# Designing a minibinder against a CdiI immunity protein

Our target is a CdiI immunity protein domain-containing protein from Amycolatopsis sp. WAC 04182.

Target sequence: MEGTQKFLRNYVADAGSLDELRDDAARTAAWNPRPIRAALRAIDALISDPPRDGTLSWIVEFDAGWVLDDPSDSGAIEFLYRITEVLREVLDRAQR

Starting minibinder: SELNLPPEEAYEKLKEVLLTITPEERVSAQRKMKALLIKEFGYSKEDAGEASHKVHKVYRRVQKNPNFSLEEIAKIPSPQHARVFLEAYYN

A model of the two together, with the target as the first chain:
Amino acid sequence: MEGTQKFLRNYVADAGSLDELRDDAARTAAWNPRPIRAALRAIDALISDPPRDGTLSWIVEFDAGWVLDDPSDSGAIEFLYRITEVLREVLDRAQR
Amino acid sequence: SELNLPPEEAYEKLKEVLLTITPEERVSAQRKMKALLIKEFGYSKEDAGEASHKVHKVYRRVQKNPNFSLEEIAKIPSPQHARVFLEAYYN
């Protein structure tokens, strides 16, 4: 939870689009991929055992400022899955 | 109707609103904005989500620096995004 929230605040909240997020993460990974790997691990762990009390939807909508189609923890997990797809792509490209 | 504001007025009003808006008001207005963009302006869900999130980006910048300029705000949301958010906020 803490690692996921930190990544949302530092990268996702300030990105104007998922394309901008991809570019920002790629710049980080180019000089040091470890923060991106850590974020991916934290988000994957959260997706595998998510909260069910609305905590995650609150973090996404209020803290990171991304309004969800489904404002529940399930809807927030769908959004986070999109984020992990971006991060995996970034890490795959950085390994080349 | 806020939908006809000239661009500079839309950005000026957006900044004024975002300086004092509560988190609950902001998320509610972003949700209405997203719905309006989809239903009335033909946005996809993804594009509407990004447009509403750009308002949050302006909110964060203005909260950090109340002197964040209208020129810098204009680089983030379009005039249409600002107008639709204001329409959602006031109505």
């Amino acid at each position: 939870m803490e690692g996921t929230q930190k990544f949302l605040r530092n990268y996702v909240a300030d990105a104007g689009s998922l394309d901008e997020l991809r570019d920002d993460a790629a710049r980080t990974a180019a000089w040091n991929p470890r923060p991106i790997r850590a974020a991916l691990r934290a988000i994957d762990a959260l997706i595998s055992d998510p909260p069910r009390d609305g905590t995650l939807s609150w973090i996404v909508e209020f803290d990171a400022g991304w309004v969800l189609d489904d404002p529940s923890d399930s809807g927030a997990i769908e959004f986070l899955y999109r984020i992990t797809e971006v991060l995996r792509e970034v890490l795959d490209r950085a390994q080349r | 109707s806020e939908l006809n504001l000239p661009p500079e007025e839309a950005y000026e009003k957006l900044k004024e609103v975002l300086l004092t808006i509560t988190p609950e008001e902001r998320v509610s207005a972003q949700r209405k904005m997203k719905a309006l963009l989809i239903k009335e302006f033909g946005y996809s869900k993804e594009d509407a989500g990004e447009a509403s999130h750009k308002v949050h980006k302006v909110y964060r910048r203005v909260q950090k620096n109340p002197n964040f300029s209208l020129e810098e705000i204009a680089k983030i949301p379009s005039p249409q995004h600002a107008r639709v958010f204001l329409e959602a906020y006031y109505n």

Every structure and binding outcome here comes from computation rather than measurement.

## Along the binder's second and third helices

We begin by changing the binder's Glu50 to Phe and Lys57 to His. Relative to the starting design, our template, the pair is predicted to disfavor complex formation. Phe50 adds packing against the target's Leu18, but His57 gives up lysine's salt bridge to target Glu20, and the binder's His53 loses contacts with target Gly16 and Trp66. The extra hydrophobic contact apparently cannot repay these losses.

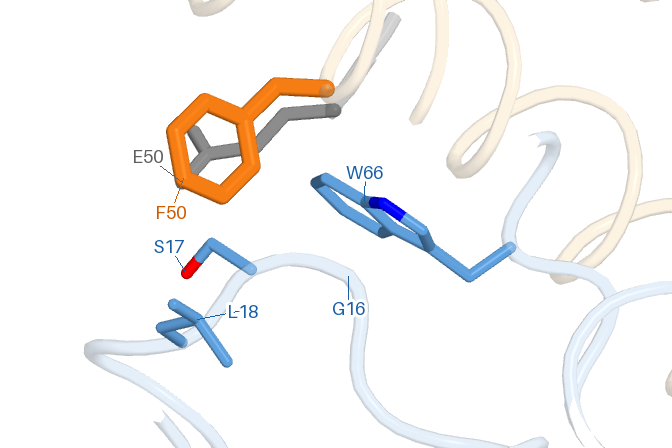
Glu50 to Phe beside target Ser17, Leu18 and Trp66, with the old side chain gray, the new one orange and target residues blue. In every panel, a dashed line is a polar contact in that particular model; the description keeps to bonds found in a majority of the models.

Step two changes Val27 to Ala and Arg61 to Lys. Benchmarked against the template, this variant ranks lower for predicted binding. Valine rests on the target's Glu61 and Phe62, while the smaller alanine reaches only Phe62. The binder's residue 61 also loses its faint contact with target Asp14, so either change could be responsible.

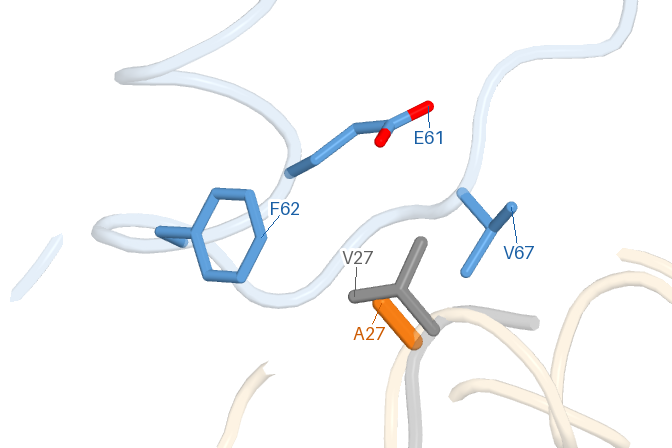
Val27 to Ala beside target Glu61, Phe62 and Val67.

Next we change His53 to Gln, and the computed effect on binding is favorable. Histidine hydrogen-bonds to the target backbone at Val12, Ala13, Ala15 and Gly65. Glutamine bonds to it at Val12, Ala15 and Ala64, still lying against Gly16 and Trp66, while the binder's His56 takes over the bond to Ala13. A flexible amide, able to both donate and accept hydrogen bonds, may fit this backbone-lined spot better than a rigid ring. This becomes the template.

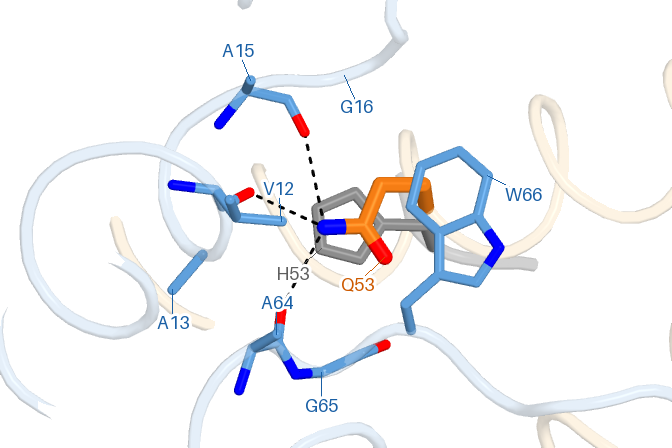
His53 to Gln among target Val12, Ala13, Ala15, Gly16, Ala64, Gly65 and Trp66.

## Around the target's Glu61 and Phe62

Step four takes Arg26 to Val and Arg61 to Tyr. With these changes, the modelled binder may well hold the target far less avidly. Arg26 only grazes target Glu61, Phe62 and Gly65, and valine makes no lasting contact. Tyr61, like the arginine before it, just brushes target Asp14. These contacts hardly explain so large a drop, though removing positive charge near an acidic surface might.

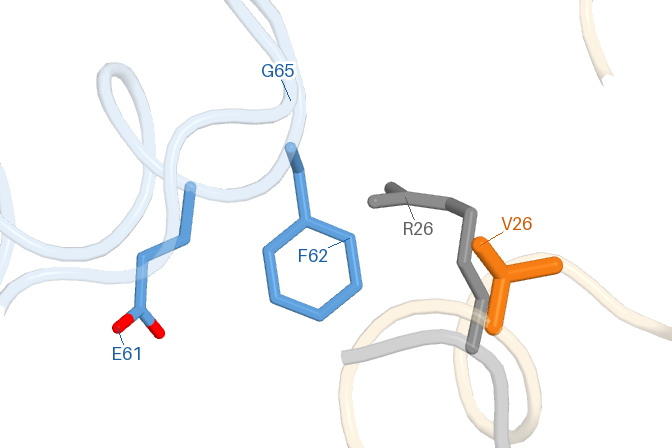
Arg26 to Val near target Glu61, Phe62 and Gly65.

Now we try Arg26 to Lys with Gln53 to Met. Compared with the template, this binder shows a large loss of predicted affinity. Lysine keeps the charge but falls out of contact. Methionine still packs against target Gly16 and Trp66, yet cannot replace glutamine's hydrogen bonds to the backbone. The binder's Gln30 also loses its bond to target Gly65.

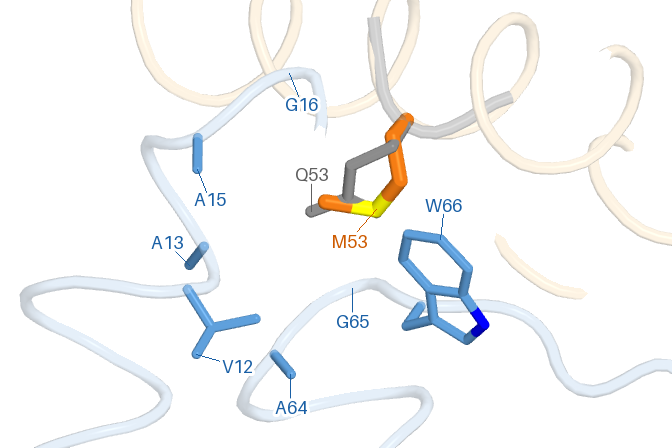
Gln53 to Met among target Val12, Ala15, Gly16, Ala64 and Trp66.

In step six, Arg26 to Glu together with Lys54 to Val seems, in the model, to strongly disfavor complex formation. No reliable bound arrangement emerges, so we cannot read the new contacts. Glutamate would put negative charge near target Glu61, and valine replaces a lysine that leans on target Gly16.

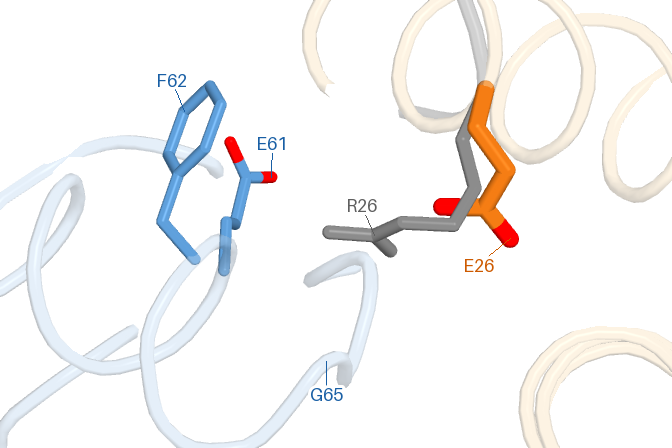
Arg26 to Glu near target Glu61, Phe62 and Gly65.

We then change Arg26 to His and Lys34 to Glu. This variant ranks far below the template for predicted binding, and its placement is again uncertain. Lys34 hydrogen-bonds to the backbone of target Val67 and forms a salt bridge with Asp69, which glutamate would probably repel. We cannot separate that from the loss of Arg26.

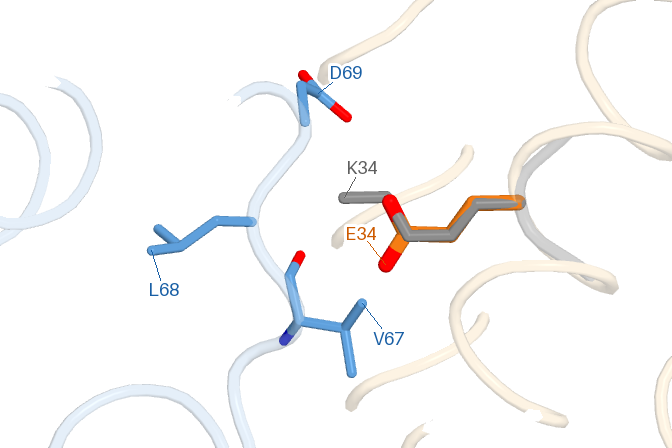
Lys34 to Glu beside target Val67, Leu68 and Asp69, with the variant laid onto the earlier design's pose.

## Near the target's Asp14, Val67 and Asp69

Step eight combines Ser52 to Ala with Arg60 to Lys, and the predicted effect on binding is favorable. Ala52 drops serine's marginal contact with target Val67. Lys60 stays against target Ala13 but gives up arginine's bond to the Arg9 backbone and its salt bridge to Asp14. Elsewhere, the binder's Arg26 gains a bond to the backbone of target Glu61, and Gln53 trades its backbone partner Ala15 for Trp66. The contacts offer no clear explanation, though alanine may steady the helix. Both changes enter the template.

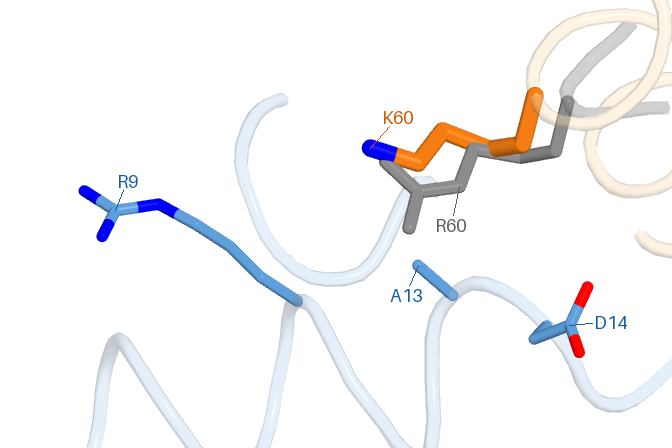
Arg60 to Lys beside target Arg9, Ala13 and Asp14.

Next comes Val27 to Tyr, with which the binder is expected to bind much less avidly. Tyrosine adds a hydrogen bond to target Glu61 and packing on Val67. But the binder's Arg31 loses its salt bridge to that same glutamate, Gln30 slips off Val67, and Gln53 loses its bond to Trp66. The bulky ring appears to gain its contacts at its neighbors' expense.

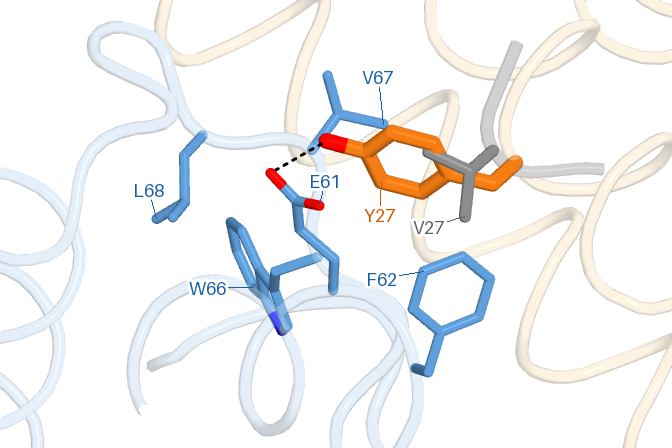
Val27 to Tyr beside target Glu61, Phe62, Trp66, Val67 and Leu68.

Step ten changes Lys45 to Leu and Arg61 to Lys. Against the template, this binder shows a loss of computed affinity. Lys45 lies against target Asp69, which leucine scarcely reaches. Arg61 by now forms a salt bridge with target Asp14, and the shorter lysine does not maintain it. Both changes plausibly weaken the hold on acidic residues.

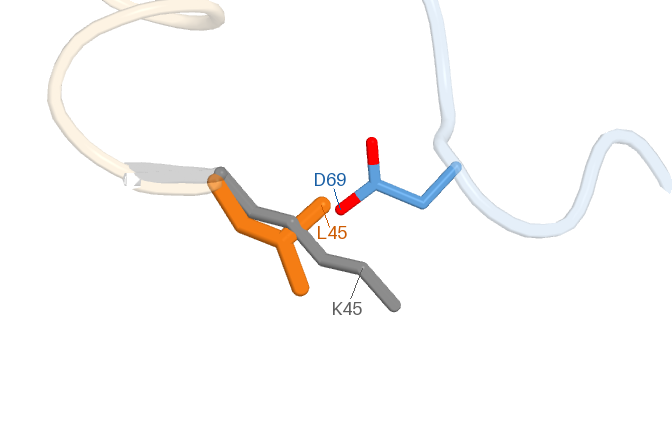
Lys45 to Leu beside target Asp69.

We now pair Gln53 to His with Arg61 to Lys, which the model suggests disfavors complex formation. Histidine bonds to the target backbone at Ala13, Ala15 and Gly65, in place of glutamine's Val12, Ala64 and Trp66, and the salt bridge from residue 61 to target Asp14 disappears again. This agrees with the earlier preference for glutamine, although the lysine may share the cost.

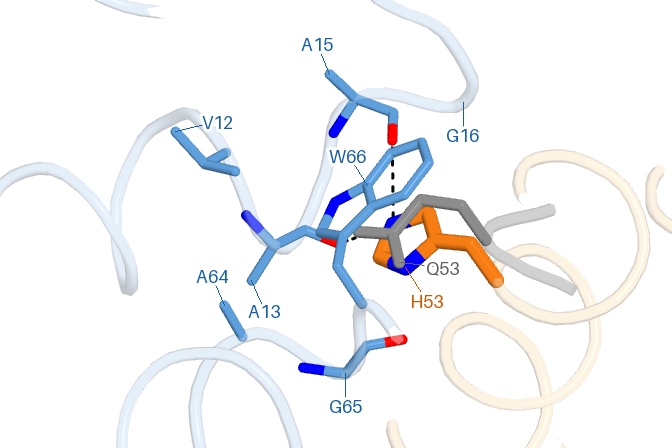
Gln53 to His among target Val12, Ala13, Ala15, Gly16, Ala64, Gly65 and Trp66.

## Outside the contact surface

Step twelve changes the binder's Asn67 to Asp, and the variant ranks about level with the template for predicted binding. Neither side chain at this loop position keeps contact with the target, so the added charge presumably matters little. We keep asparagine.

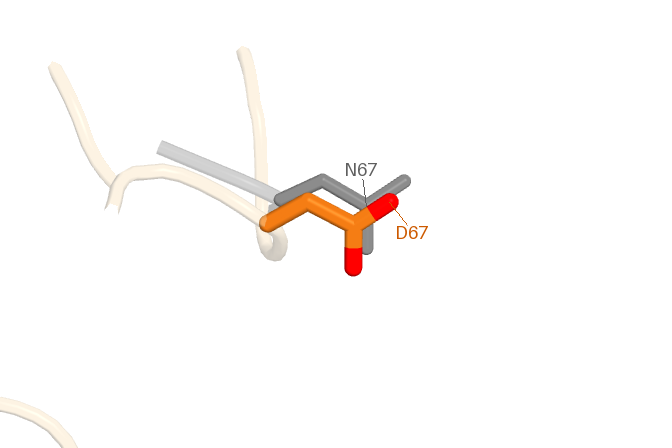
Asn67 to Asp, with no target residue close enough to draw.

Then we take Leu36 to Ile in the second helix and Pro77 to Ala in a loop. The modelled effect on binding is favorable. Neither position has a stable contact with the target before or after, so the interface does not explain it; a subtle adjustment of the binder's fold is one possibility. Both join the template.

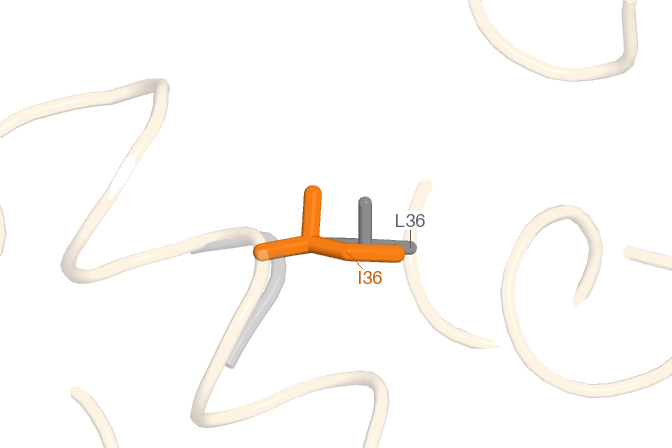
Leu36 to Ile, with no target residue close enough to draw.

## Against the target's exposed backbone

Step fourteen changes Gln53 to Arg and His56 to Ile. With this pair, the binder is predicted to bind far less avidly, and no dependable complex is found. Arginine may be too large for glutamine's niche, while isoleucine's side chain cannot make histidine's hydrogen bond to the backbone of target Ala13.

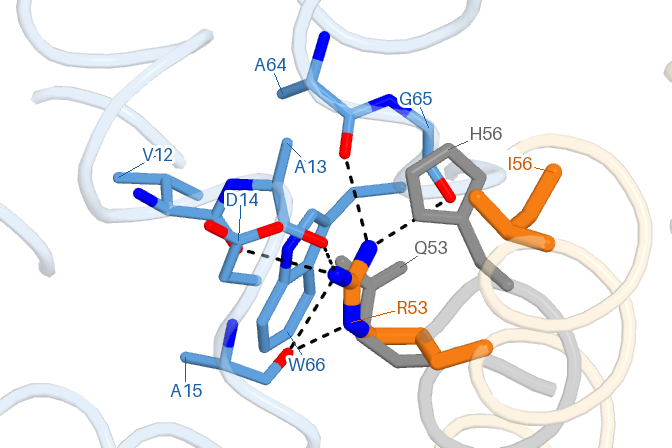
Gln53 to Arg and His56 to Ile among target Val12, Ala13, Asp14, Ala64, Gly65 and Trp66.

Next is Glu24 to Ala with Gln53 to Met. Compared with the template, this binder shows a steep loss of predicted affinity. Residue 24 merely skims target Phe62 either way. Methionine packs against target Ala15, Gly16, Ser17 and Trp66, but the backbone hydrogen bonds vanish, as does the bond from the binder's Gln30 to target Gly65. The echo of step five suggests that packing cannot replace polar bonds here, though methionine is never tested alone.

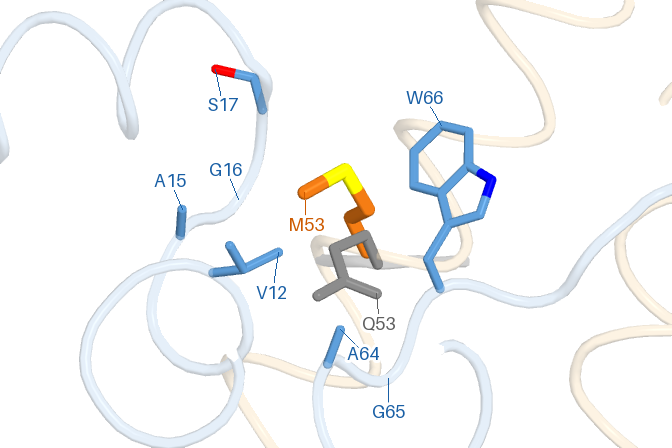
Gln53 to Met among target Val12, Ala15, Gly16, Ser17, Ala64 and Trp66.

In step sixteen, Gln30 to Met with Lys45 to Pro seems, by computation, to strongly disfavor complex formation. Methionine keeps the packing on target Val67 but loses the hydrogen bond to the Gly65 backbone. Proline retains little contact with target Asp69 and could also distort the binder's third helix.

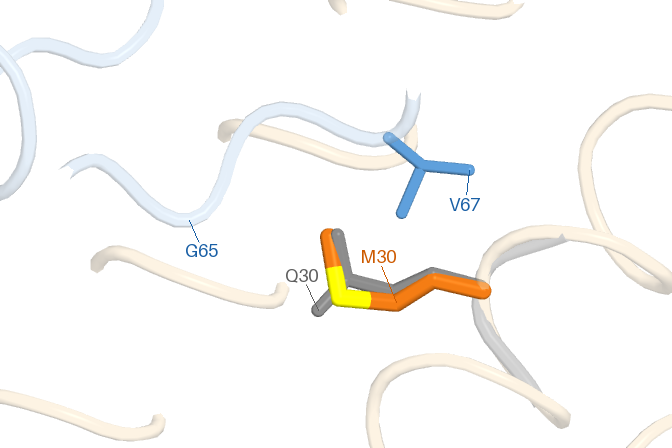
Gln30 to Met beside target Gly65 and Val67.

## The interface as a whole

The best design is the template from step thirteen, carrying Leu36 to Ile, Ser52 to Ala, His53 to Gln, Arg60 to Lys and Pro77 to Ala. Its predicted binding is far better than the starting design's, and its interface is modelled with confidence.

Final sequence: SELNLPPEEAYEKLKEVLLTITPEERVSAQRKMKAILIKEFGYSKEDAGEAAQKVHKVYKRVQKNPNFSLEEIAKIASPQHARVFLEAYYN

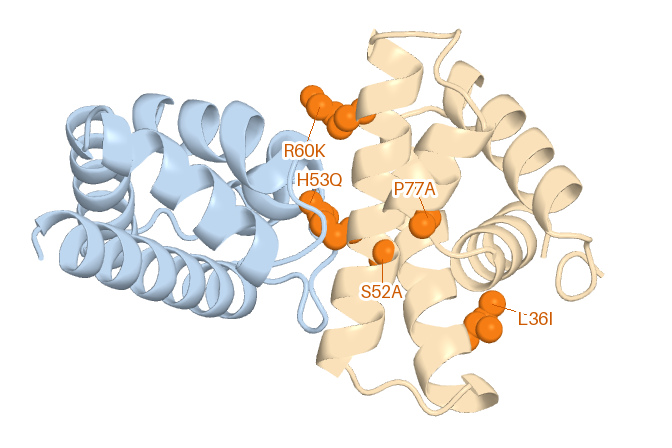
The whole final complex, with the target pale blue, the binder pale orange and side chains that differ from the start as orange spheres.

So what does this target want? At the center, the predictions favor polar side chains that hydrogen-bond to its backbone: the binder's Gln53 to Val12, Ala64 and Trp66, Gln30 to Gly65, and His56 to Ala13. Around them, they favor positive binder residues facing acidic target residues: Arg26 and Arg31 at Glu61, Lys34 and Lys45 at Asp69, Lys57 at Glu20, and Arg61 at Asp14. Against the target's Phe62, they favor modest hydrophobic packing from Pro23 and Val27.

The predictions argue against a bulky ring at binder position 27, hydrophobic replacements for the backbone-bonding residues, and negative charge at 26 or 34. Charge alone may not suffice, since every variant replacing Arg26 or Arg61 fares worse, even with lysine. Most of these lessons come from paired changes, so the firmest are the isolated ones: glutamine over histidine at 53, and valine over tyrosine at 27.